Designing a minibinder against spore coat protein Z

A leucine, flanked by a valine and a run of glycines, is the most distinctive residue of this site on spore coat protein Z from Bacillaceae. Beside its loop lie a second, partly hydrophobic loop and a patch of strands carrying glutamines and an aspartate. The binder has 92 residues.

Target sequence: MGCDCNTSFINGSHKSAIACKINGVIQQDCPSGEQTYIQCAHPVPITVSILNTGVPLTSCDMTARLKGPGPDAVVTIAPAQRKVLCSDRATELTIECTGGGVLGTCVGIFEGCVGAVNS

Starting binder: GLLIRRVGNYRVVILLVGEYVVPLGIGKTDEEAIKTYREVEKIIKNPEELVKDPKKFVKKYPKIFKEVRRQFKKLSLSERLKIVDDNRELLQ

The two are predicted to dock like this:
């Protein structure tokens, strides 16, 4: 049941195909534990840009993690901030929603690439 | 300053100062919202303090923020997200 990108994405080796592009919407309660937004069966390179589309003081912070065999790549993204997170060997992207935002929410978007680019 | 915004079936009491839009109360009727509006207005005498130091402002009024968070937890995530959208619209 792992990441769909590793098994269903066809990259033509002779074309140096663009890796699987992935995006999604983040909507969570705050506080909340980690929620998974990307899941892969094998460790793969992941680069993801995450925008917290929340409102300061109203919405919560996001702690994003790219998990894998090694230490997590971690960033905290406040409302109205965009940050990029990279790992060469990731199996999972999670978002944990924290802080004291009045509406008790995290909202955002992520965009990124999963898998090798230019073989 | 303080204002009341209609969001779906709710009336939201909002403090709008500088670049900050902060919900401070919610009601199902105009009367409930006006009551909350007047209570907040009575307590928060210097709303400009919000711009100066937002974290200190939140700590200065712990009863208001605790109560409003409790009220918003009663709403569904979808309802709360609509209020986030309304707040974002006010910043534009």
């Amino acid at each position: 049941m792992g990441c769909d990108c590793n098994t269903s994405f066809i990259n033509g080796s002779h074309k140096s195909a663009i890796a699987c592009k992935i995006n999604g919407v983040i909507q969570q309660d705050c506080p909340s534990g980690e929620q998974t937004y990307i899941q892969c069966a094998h460790p793969v390179p992941i680069t993801v840009s995450i925008l917290n589309t929340g409102v300061p003081l109203t919405s919560c912070d996001m702690t994003a993690r790219l998990k894998g065999p090694g230490p997590d790549a971690v960033v905290t993204i406040a409302p109205a901030q965009r940050k990029v997170l990279c790992s060469d060997r990731a199996t999972e992207l999670t978002i944990e929603c924290t802080g004291g935002g009045v509406l008790g929410t995290c909202v955002g978007i992520f965009e990124g690439c999963v898998g090798a680019v230019n073989s | 300053g303080l204002l009341i915004r209609r969001v779906g079936n709710y009336r939201v009491v909002i403090l709008l100062v500088g670049e900050y839009v902060v919900p401070l109360g919610i009601g199902k009727t105009d009367e409930e919202a006006i009551k909350t509006y007047r209570e907040v207005e009575k307590i928060i005498k210097n709303p400009e303090e919000l711009v100066k130091d937002p974290k200190k402002f939140v700590k200065k009024y712990p009863k208001i923020f605790k109560e409003v968070r409790r009220q918003f937890k009663k709403l569904s995530l979808s309802e709360r997200l609509k209020i986030v959208d309304d707040n974002r619209e006010l910043l534009q």

At the outset, binder strand 3 lies against the target's P56–T58 stretch and helix 4 covers target V102. Helix 5 runs past target L103 and reaches the strand residues Q27–D29, T105 and V107. All structures and binding effects here come from computation, not measurement. Each mutant is compared with the parent sequence, meaning the best design up to that point, and edits always refer to the binder.

Mutant 1. I'd call R69E/I83V a heavy loser for predicted binding. In the parent, R69 of helix 4 hydrogen-bonds to the backbone of target G100 and rests against V102, while I83 of helix 5 meets target L103. The mutant has no reliable docked model. Glutamate cannot donate arginine's hydrogen bond and valine has less reach than isoleucine, so either edit could be responsible.

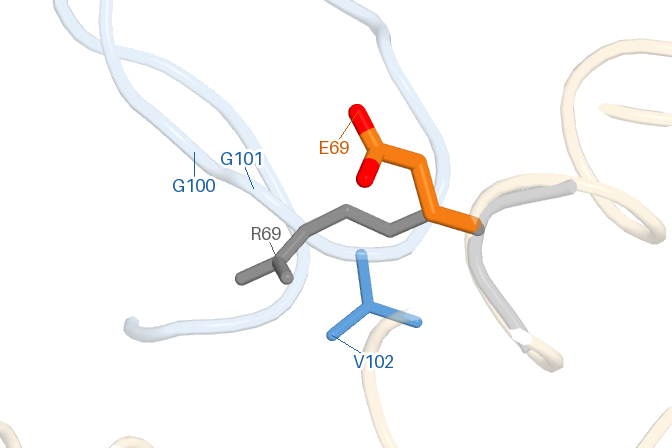
R69E, overlaid on the parent's pose near target G100, G101 and V102, with the old side chain gray, the new one orange and target residues blue. These views use one predicted model apiece and draw its polar contacts as dashes; only those that persist from model to model count as bonds in the text.

Mutant 2. The K55Y/N87H mutation boosts predicted affinity for the target. K55 in helix 3 has no stable contact, whereas tyrosine lies against target L57. N87 in helix 5 only grazes target V55, T58 and L103, whereas histidine settles onto V55 and T58. The two rings plausibly cover this loop better, outweighing the loss of binder contacts from Y20 to L57, V21 to T58 and V68 to V102. Their separate shares are unknown, and both enter the parent sequence.

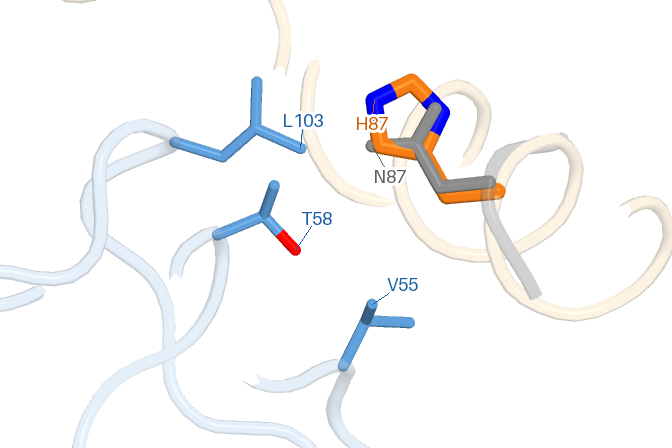
N87H beside target V55, T58 and L103.

Mutant 3. If Y55S/H87W is introduced, the predicted verdict is severe impairment. Serine scarcely reaches target L57, and tryptophan keeps target T58 but trades V55 for L103. Binder F72, L81 and I83 also lose contacts with target V102, T105 and L103, respectively. Lost cover on L57, crowding by the larger ring, or both may be at work.

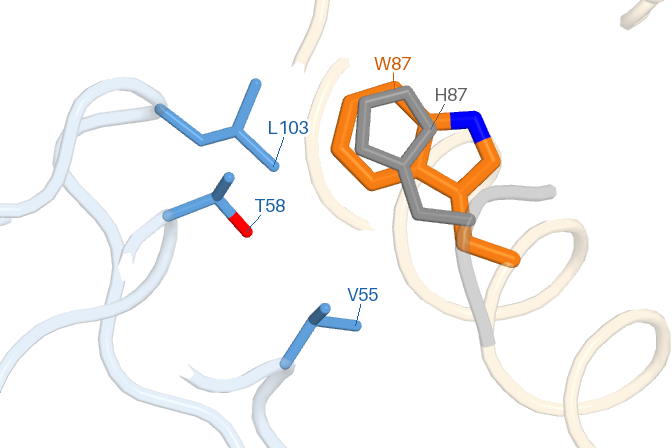
H87W with target V55, T58 and L103.

Mutant 4. I'd rate P54I a major loser for modelled binding. Proline and isoleucine at this helix 3 position both touch target L57. Binder H87 loses target V55 while binder V68 regains V102, an exchange that hardly explains so large a drop. Proline may help set the local backbone shape.

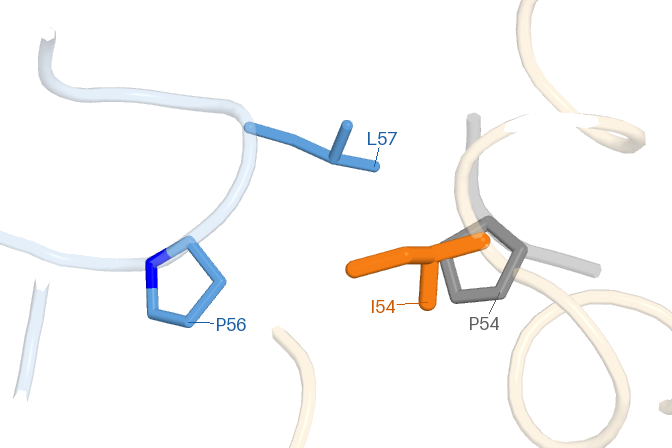
P54I next to target P56 and L57.

Mutant 5. The L77E/L91Q mutation badly compromises predicted affinity. In helix 5 of the parent, L77 lies across target Q28, D29 and T105, and L91 just brushes target V55. No dependable complex emerges for the mutant. Placing a carboxylate beside target D29 is the likelier problem, although the pair does not isolate it.

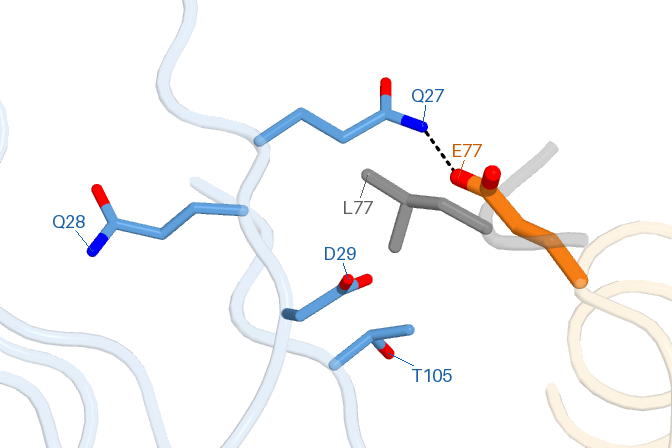
L77E beside target Q27, Q28, D29 and T105.

Mutant 6. With I83W introduced, the computed verdict is a large impairment. Tryptophan contacts target L103 just as isoleucine does. The binder even adds contacts, from Y20 to target L57, V68 to V102 and R69 to the backbone of C30. These changes do not account for the result, though the bulky indole may fit poorly beside L103.

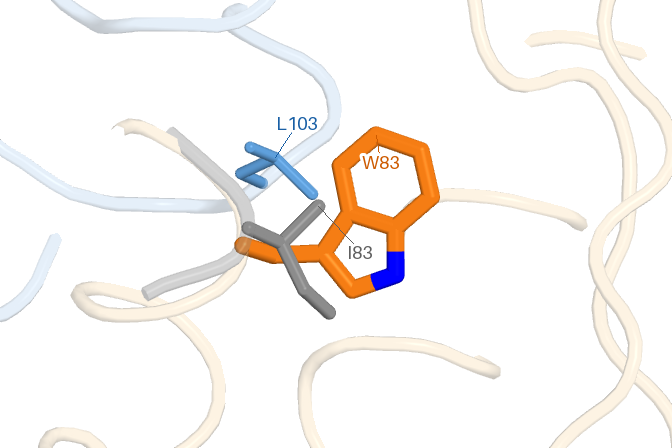
I83W against target L103.

Mutant 7. I'd call L77D/R88T a loser by a wide margin for predicted binding. Aspartate gives up leucine's contacts with target Q28, D29 and T105 and only skims Q27. Threonine keeps the helix 5 hydrogen bond to the backbone of target T53, but loses arginine's packing against T53 and V55. Binder V84 gains target V107, yet R80 loses its bonds to the L103 and G104 backbone and L81 leaves T105. Helix 5 appears to sit less securely.

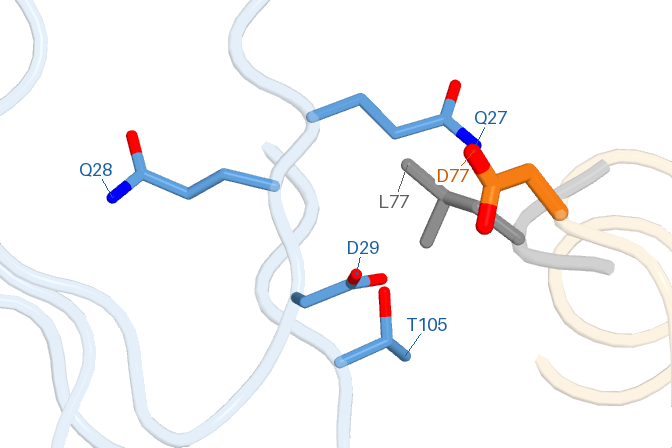
L77D near target Q27, Q28, D29 and T105.

Mutant 8. The V68F/L77N mutation sharply lowers expected affinity. In helix 4, V68 is marginal at target V102, and phenylalanine reaches L103 instead. Asparagine at 77 exchanges leucine's contacts for target Q27. Binder V58 picks up V102 and F72 moves from V102 to T105, while R69 and R80 lose their hydrogen bonds to the G100 and L103 backbone. Asparagine is neutral, so charge repulsion cannot be the explanation here; disturbed packing around the loop may be.

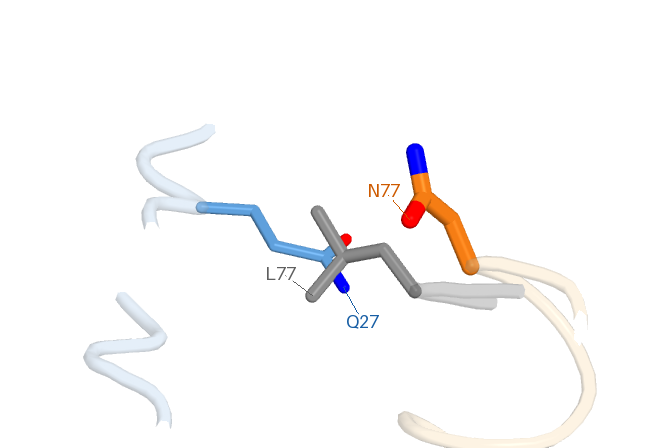
L77N and target Q27, with the parent binder overlaid on the mutant's pose.

Mutant 9. If Y20N/H87Y is introduced, the modelled verdict is impairment. Y20 of strand 3 lightly touches target P56 and L57, and asparagine holds no lasting contact. Tyrosine at 87 keeps target T58 but swaps V55 for L103, while binder V68 replaces F72 on V102. Tryptophan makes the same swap at 87, which suggests that histidine's smaller ring suits the position, although each larger ring comes with a second edit.

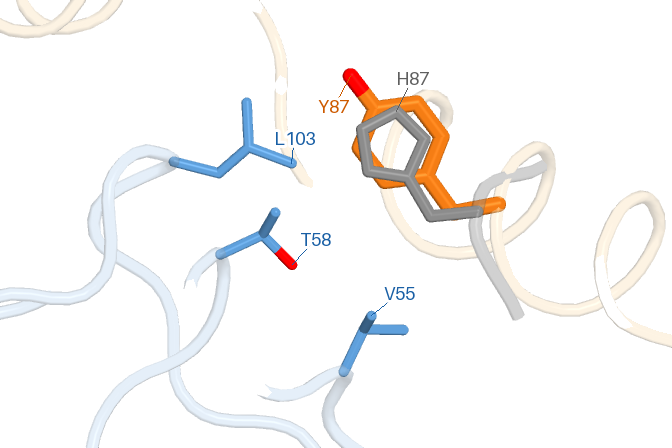
H87Y with target V55, T58 and L103.

Mutant 10. I'd call Y20I neutral for predicted binding. Tyrosine's glancing contact with target P56 and L57 becomes an equally faint one with L57. This position seems peripheral and has no evident need for a ring. The parent sequence keeps Y20.

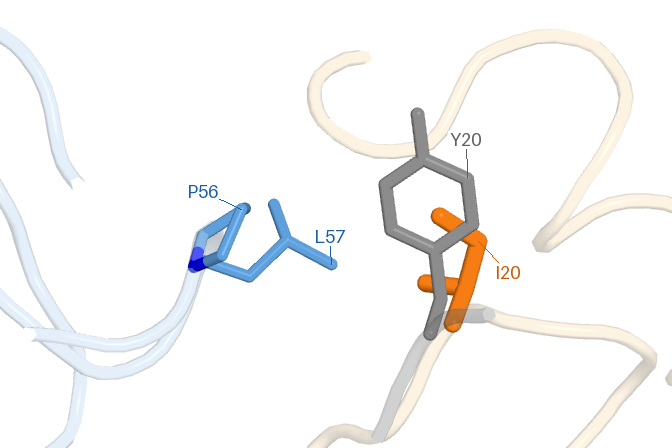
Y20I near target P56 and L57.

Mutant 11. The R80V/L81I mutation severely compromises computed affinity. R80 in helix 5 forms a salt bridge with target D29, hydrogen-bonds to the backbone of L103 and G104, and leans on T105. Its neighbor L81 covers target Q27, T105 and V107. The mutant cannot be placed on the target with confidence. Valine can supply none of arginine's polar interactions, making it the stronger suspect.

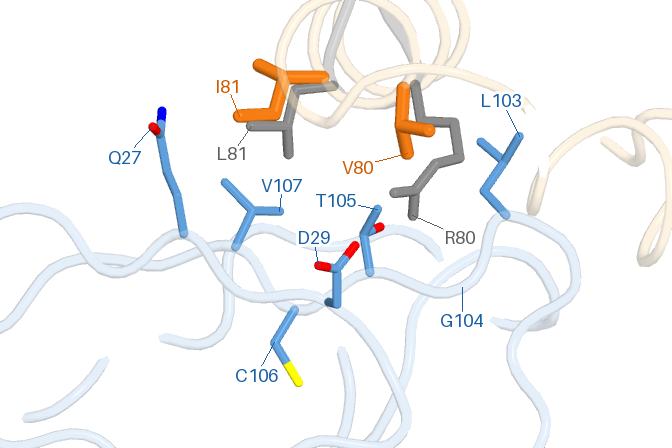
R80V/L81I, overlaid on the parent's pose, with target Q27, D29 and L103 through V107.

Mutant 12. Introducing P23V/L77N brings a predicted verdict of steep impairment. P23 in strand 3 nestles among target T58, V102 and L103, bridging the two loops, and L77 covers target Q28, D29 and T105. The mutant yields no trustworthy pose. L77N also appears in the unsuccessful mutant 8, so the cost of replacing proline remains uncertain.

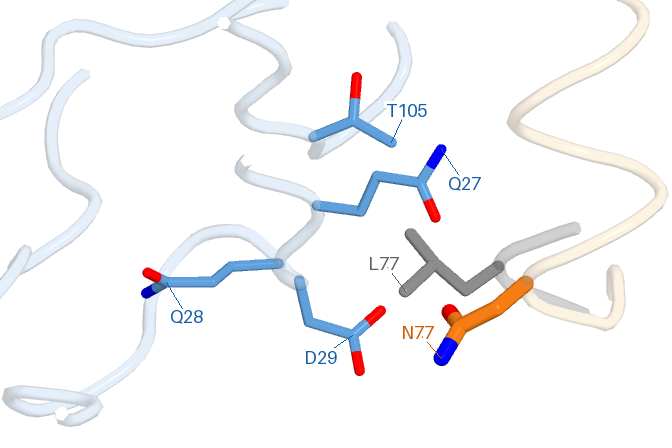
L77N, overlaid on the parent's pose, beside target Q27, Q28, D29 and T105.

Mutant 13. I'd count R69W/R80T a heavy loser for expected binding. The parent's arginines hold both ends of the target's G100–G104 loop by its backbone, and R80 also pairs with target D29. No convincing complex is found without them. Tryptophan and threonine have no positive charge and probably cannot reproduce those hydrogen bonds.

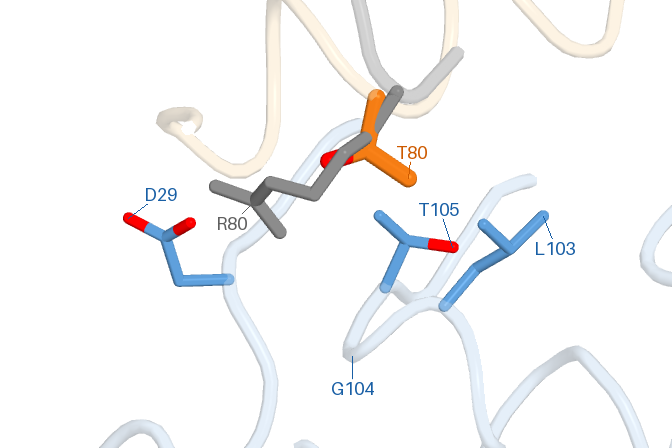
R80T, overlaid on the parent's pose, with target D29, L103, G104 and T105.

Mutant 14. The P23K/L81F mutation greatly weakens predicted affinity. Lysine puts a long, charged side chain where proline fits against target T58, V102 and L103. Phenylalanine adds bulk where leucine meets target Q27, T105 and V107. The docking is too uncertain to give new contacts, and either a buried charge or crowding could explain the loss.

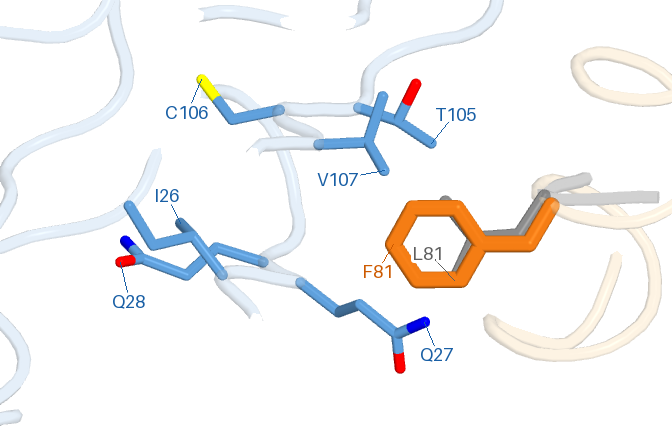
L81F, overlaid on the parent's pose, near target Q27, Q28, T105 and V107.

Mutant 15. If R69A/L77F is introduced, the computed verdict is impairment. Alanine loses the hydrogen bond to target G100 and nearly all contact with V102. Phenylalanine keeps target Q28, D29 and T105 and adds Q27. Binder Y20 and V22 gain target L57 and T58, but binder V58, F65 and R80 lose packing against L57, V102 and T105, respectively. The drop is milder than in the mutants with polar residues at 77, consistent with a nonpolar preference there, though the accompanying edits differ.

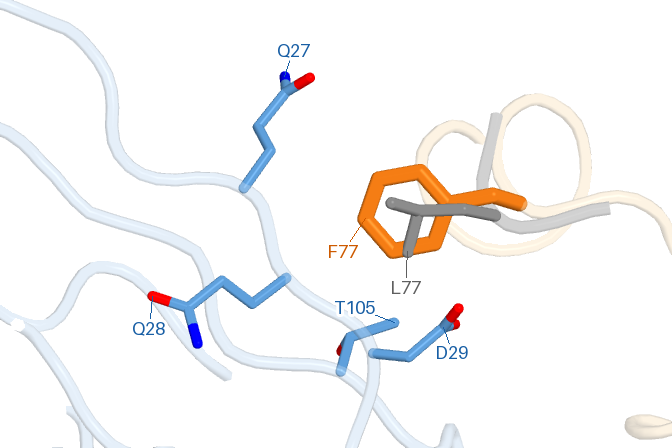
L77F against target Q27, Q28, D29 and T105.

Mutant 16. I'd call R69G/V84R a major loser for modelled binding. Glycine removes the side chain that holds target G100 and V102, and it may loosen helix 4. Arginine puts charge and length where V84 of helix 5 touches target L103. No credible pose results, and the two effects cannot be separated.

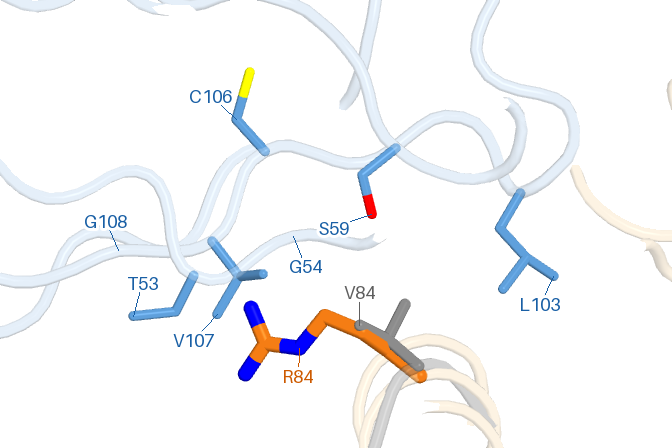
V84R, overlaid on the parent's pose, near target T53, G54, L103 and V107.

Mutant 17. The R80A/L81F mutation cuts predicted affinity drastically. Alanine cannot maintain the salt bridge to target D29 or the bonds to the L103 and G104 backbone, and phenylalanine may crowd target Q27, T105 and V107. As with valine and threonine at 80, the binder has no well-defined placement. The pattern implicates the lost arginine, though it is never replaced alone.

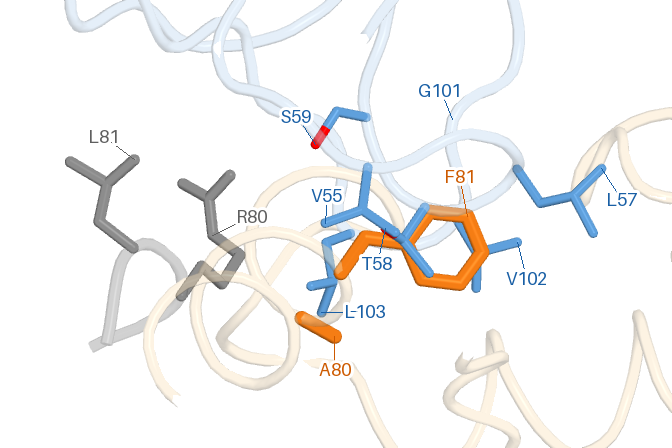
R80A/L81F, overlaid on the parent's pose, with target V55, L57, T58, V102 and L103.

Mutant 18. If F72A is introduced, the predicted verdict is improvement. F72 in helix 4 contacts target V102 and L103, and alanine retains only L103. Binder V68 now closes onto V102, while V84 leaves L103. Removing the ring may let the loop seat more comfortably against helix 4. This single edit earns the credit and joins the parent sequence.

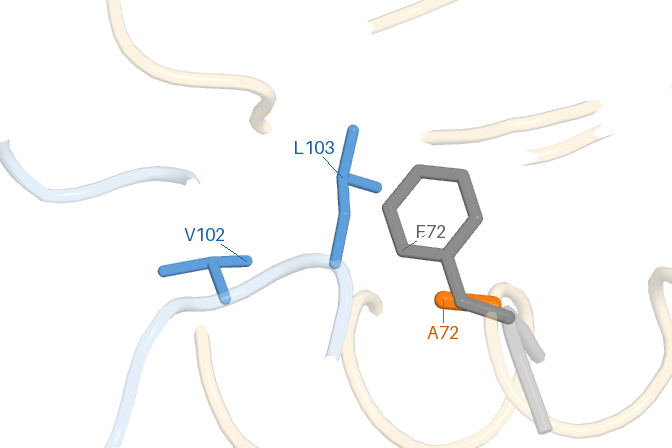
F72A beside target V102 and L103.

Mutant 19. I'd call S78D/L81A a winner for predicted binding. S78 in helix 5 has no persistent contact, whereas aspartate hydrogen-bonds to target Q27. Alanine at 81 leaves target T105 and only brushes Q27 and V107. Binder V84 now meets target G54 and V107, and V21 recovers its backbone hydrogen bond to T58. In exchange, binder L77 and R80 leave T105, and R80 loses its bond to L103. The new polar contact, extra room for helix 5, or both may explain the gain. Both edits are kept.

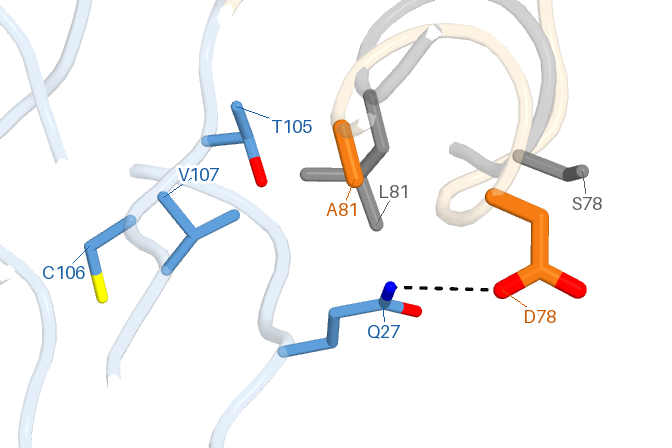
S78D/L81A with target Q27, T105, C106 and V107.

Mutant 19 is the best design overall. It carries K55Y/F72A/S78D/L81A/N87H, has a confidently modelled interface, and is predicted to bind far better than the starting sequence.

Final binder: GLLIRRVGNYRVVILLVGEYVVPLGIGKTDEEAIKTYREVEKIIKNPEELVKDPYKFVKKYPKIFKEVRRQAKKLSLDERAKIVDDHRELLQ

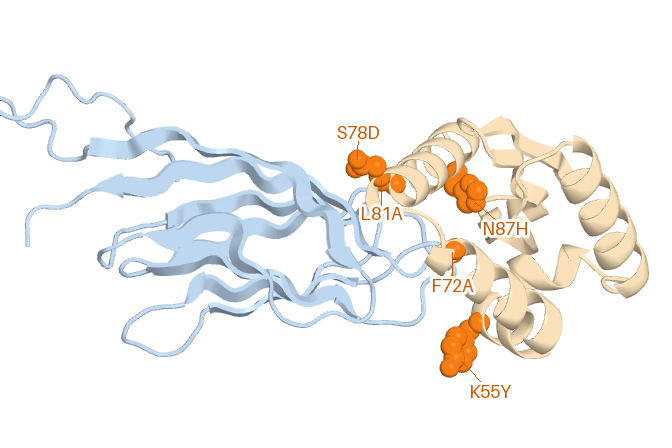
The final complex, with the target pale blue, the binder pale orange and side chains that differ from the start as orange spheres.

The predictions favor a close nonpolar fit around target V102 and L103, supplied by binder P23, F65, V68, a small A72 and I83. Arginines flank this fit. Binder R69 bonds to the backbone of target G100 and G101, and R80 bonds to the G104 backbone while pairing with D29. Every mutant lacking either arginine is computed to bind worse, though each also has a second edit.

On the target's strands, the models favor leucine at binder 77 against Q28 and D29, a hydrogen-bond acceptor at 78 for Q27 together with alanine at 81, and valine at 84 against V107 and loop residue G54. Along the other target loop, they favor V22 and P54 against L57, the V21 backbone and H87 against T58, and R88 against T53. Tyrosine at binder 55 arrives with H87, though it is not among the final model's main contacts, and position 20 accepts tyrosine or isoleucine.

The predictions argue most directly against isoleucine at binder 54, tryptophan at 83 and phenylalanine at 72. Paired edits also caution against acidic or amide side chains at 77, replacing P23, arginine at 84, phenylalanine at 81 and rings larger than histidine at 87. In these models, the site rewards side chains sized to their space more than added bulk.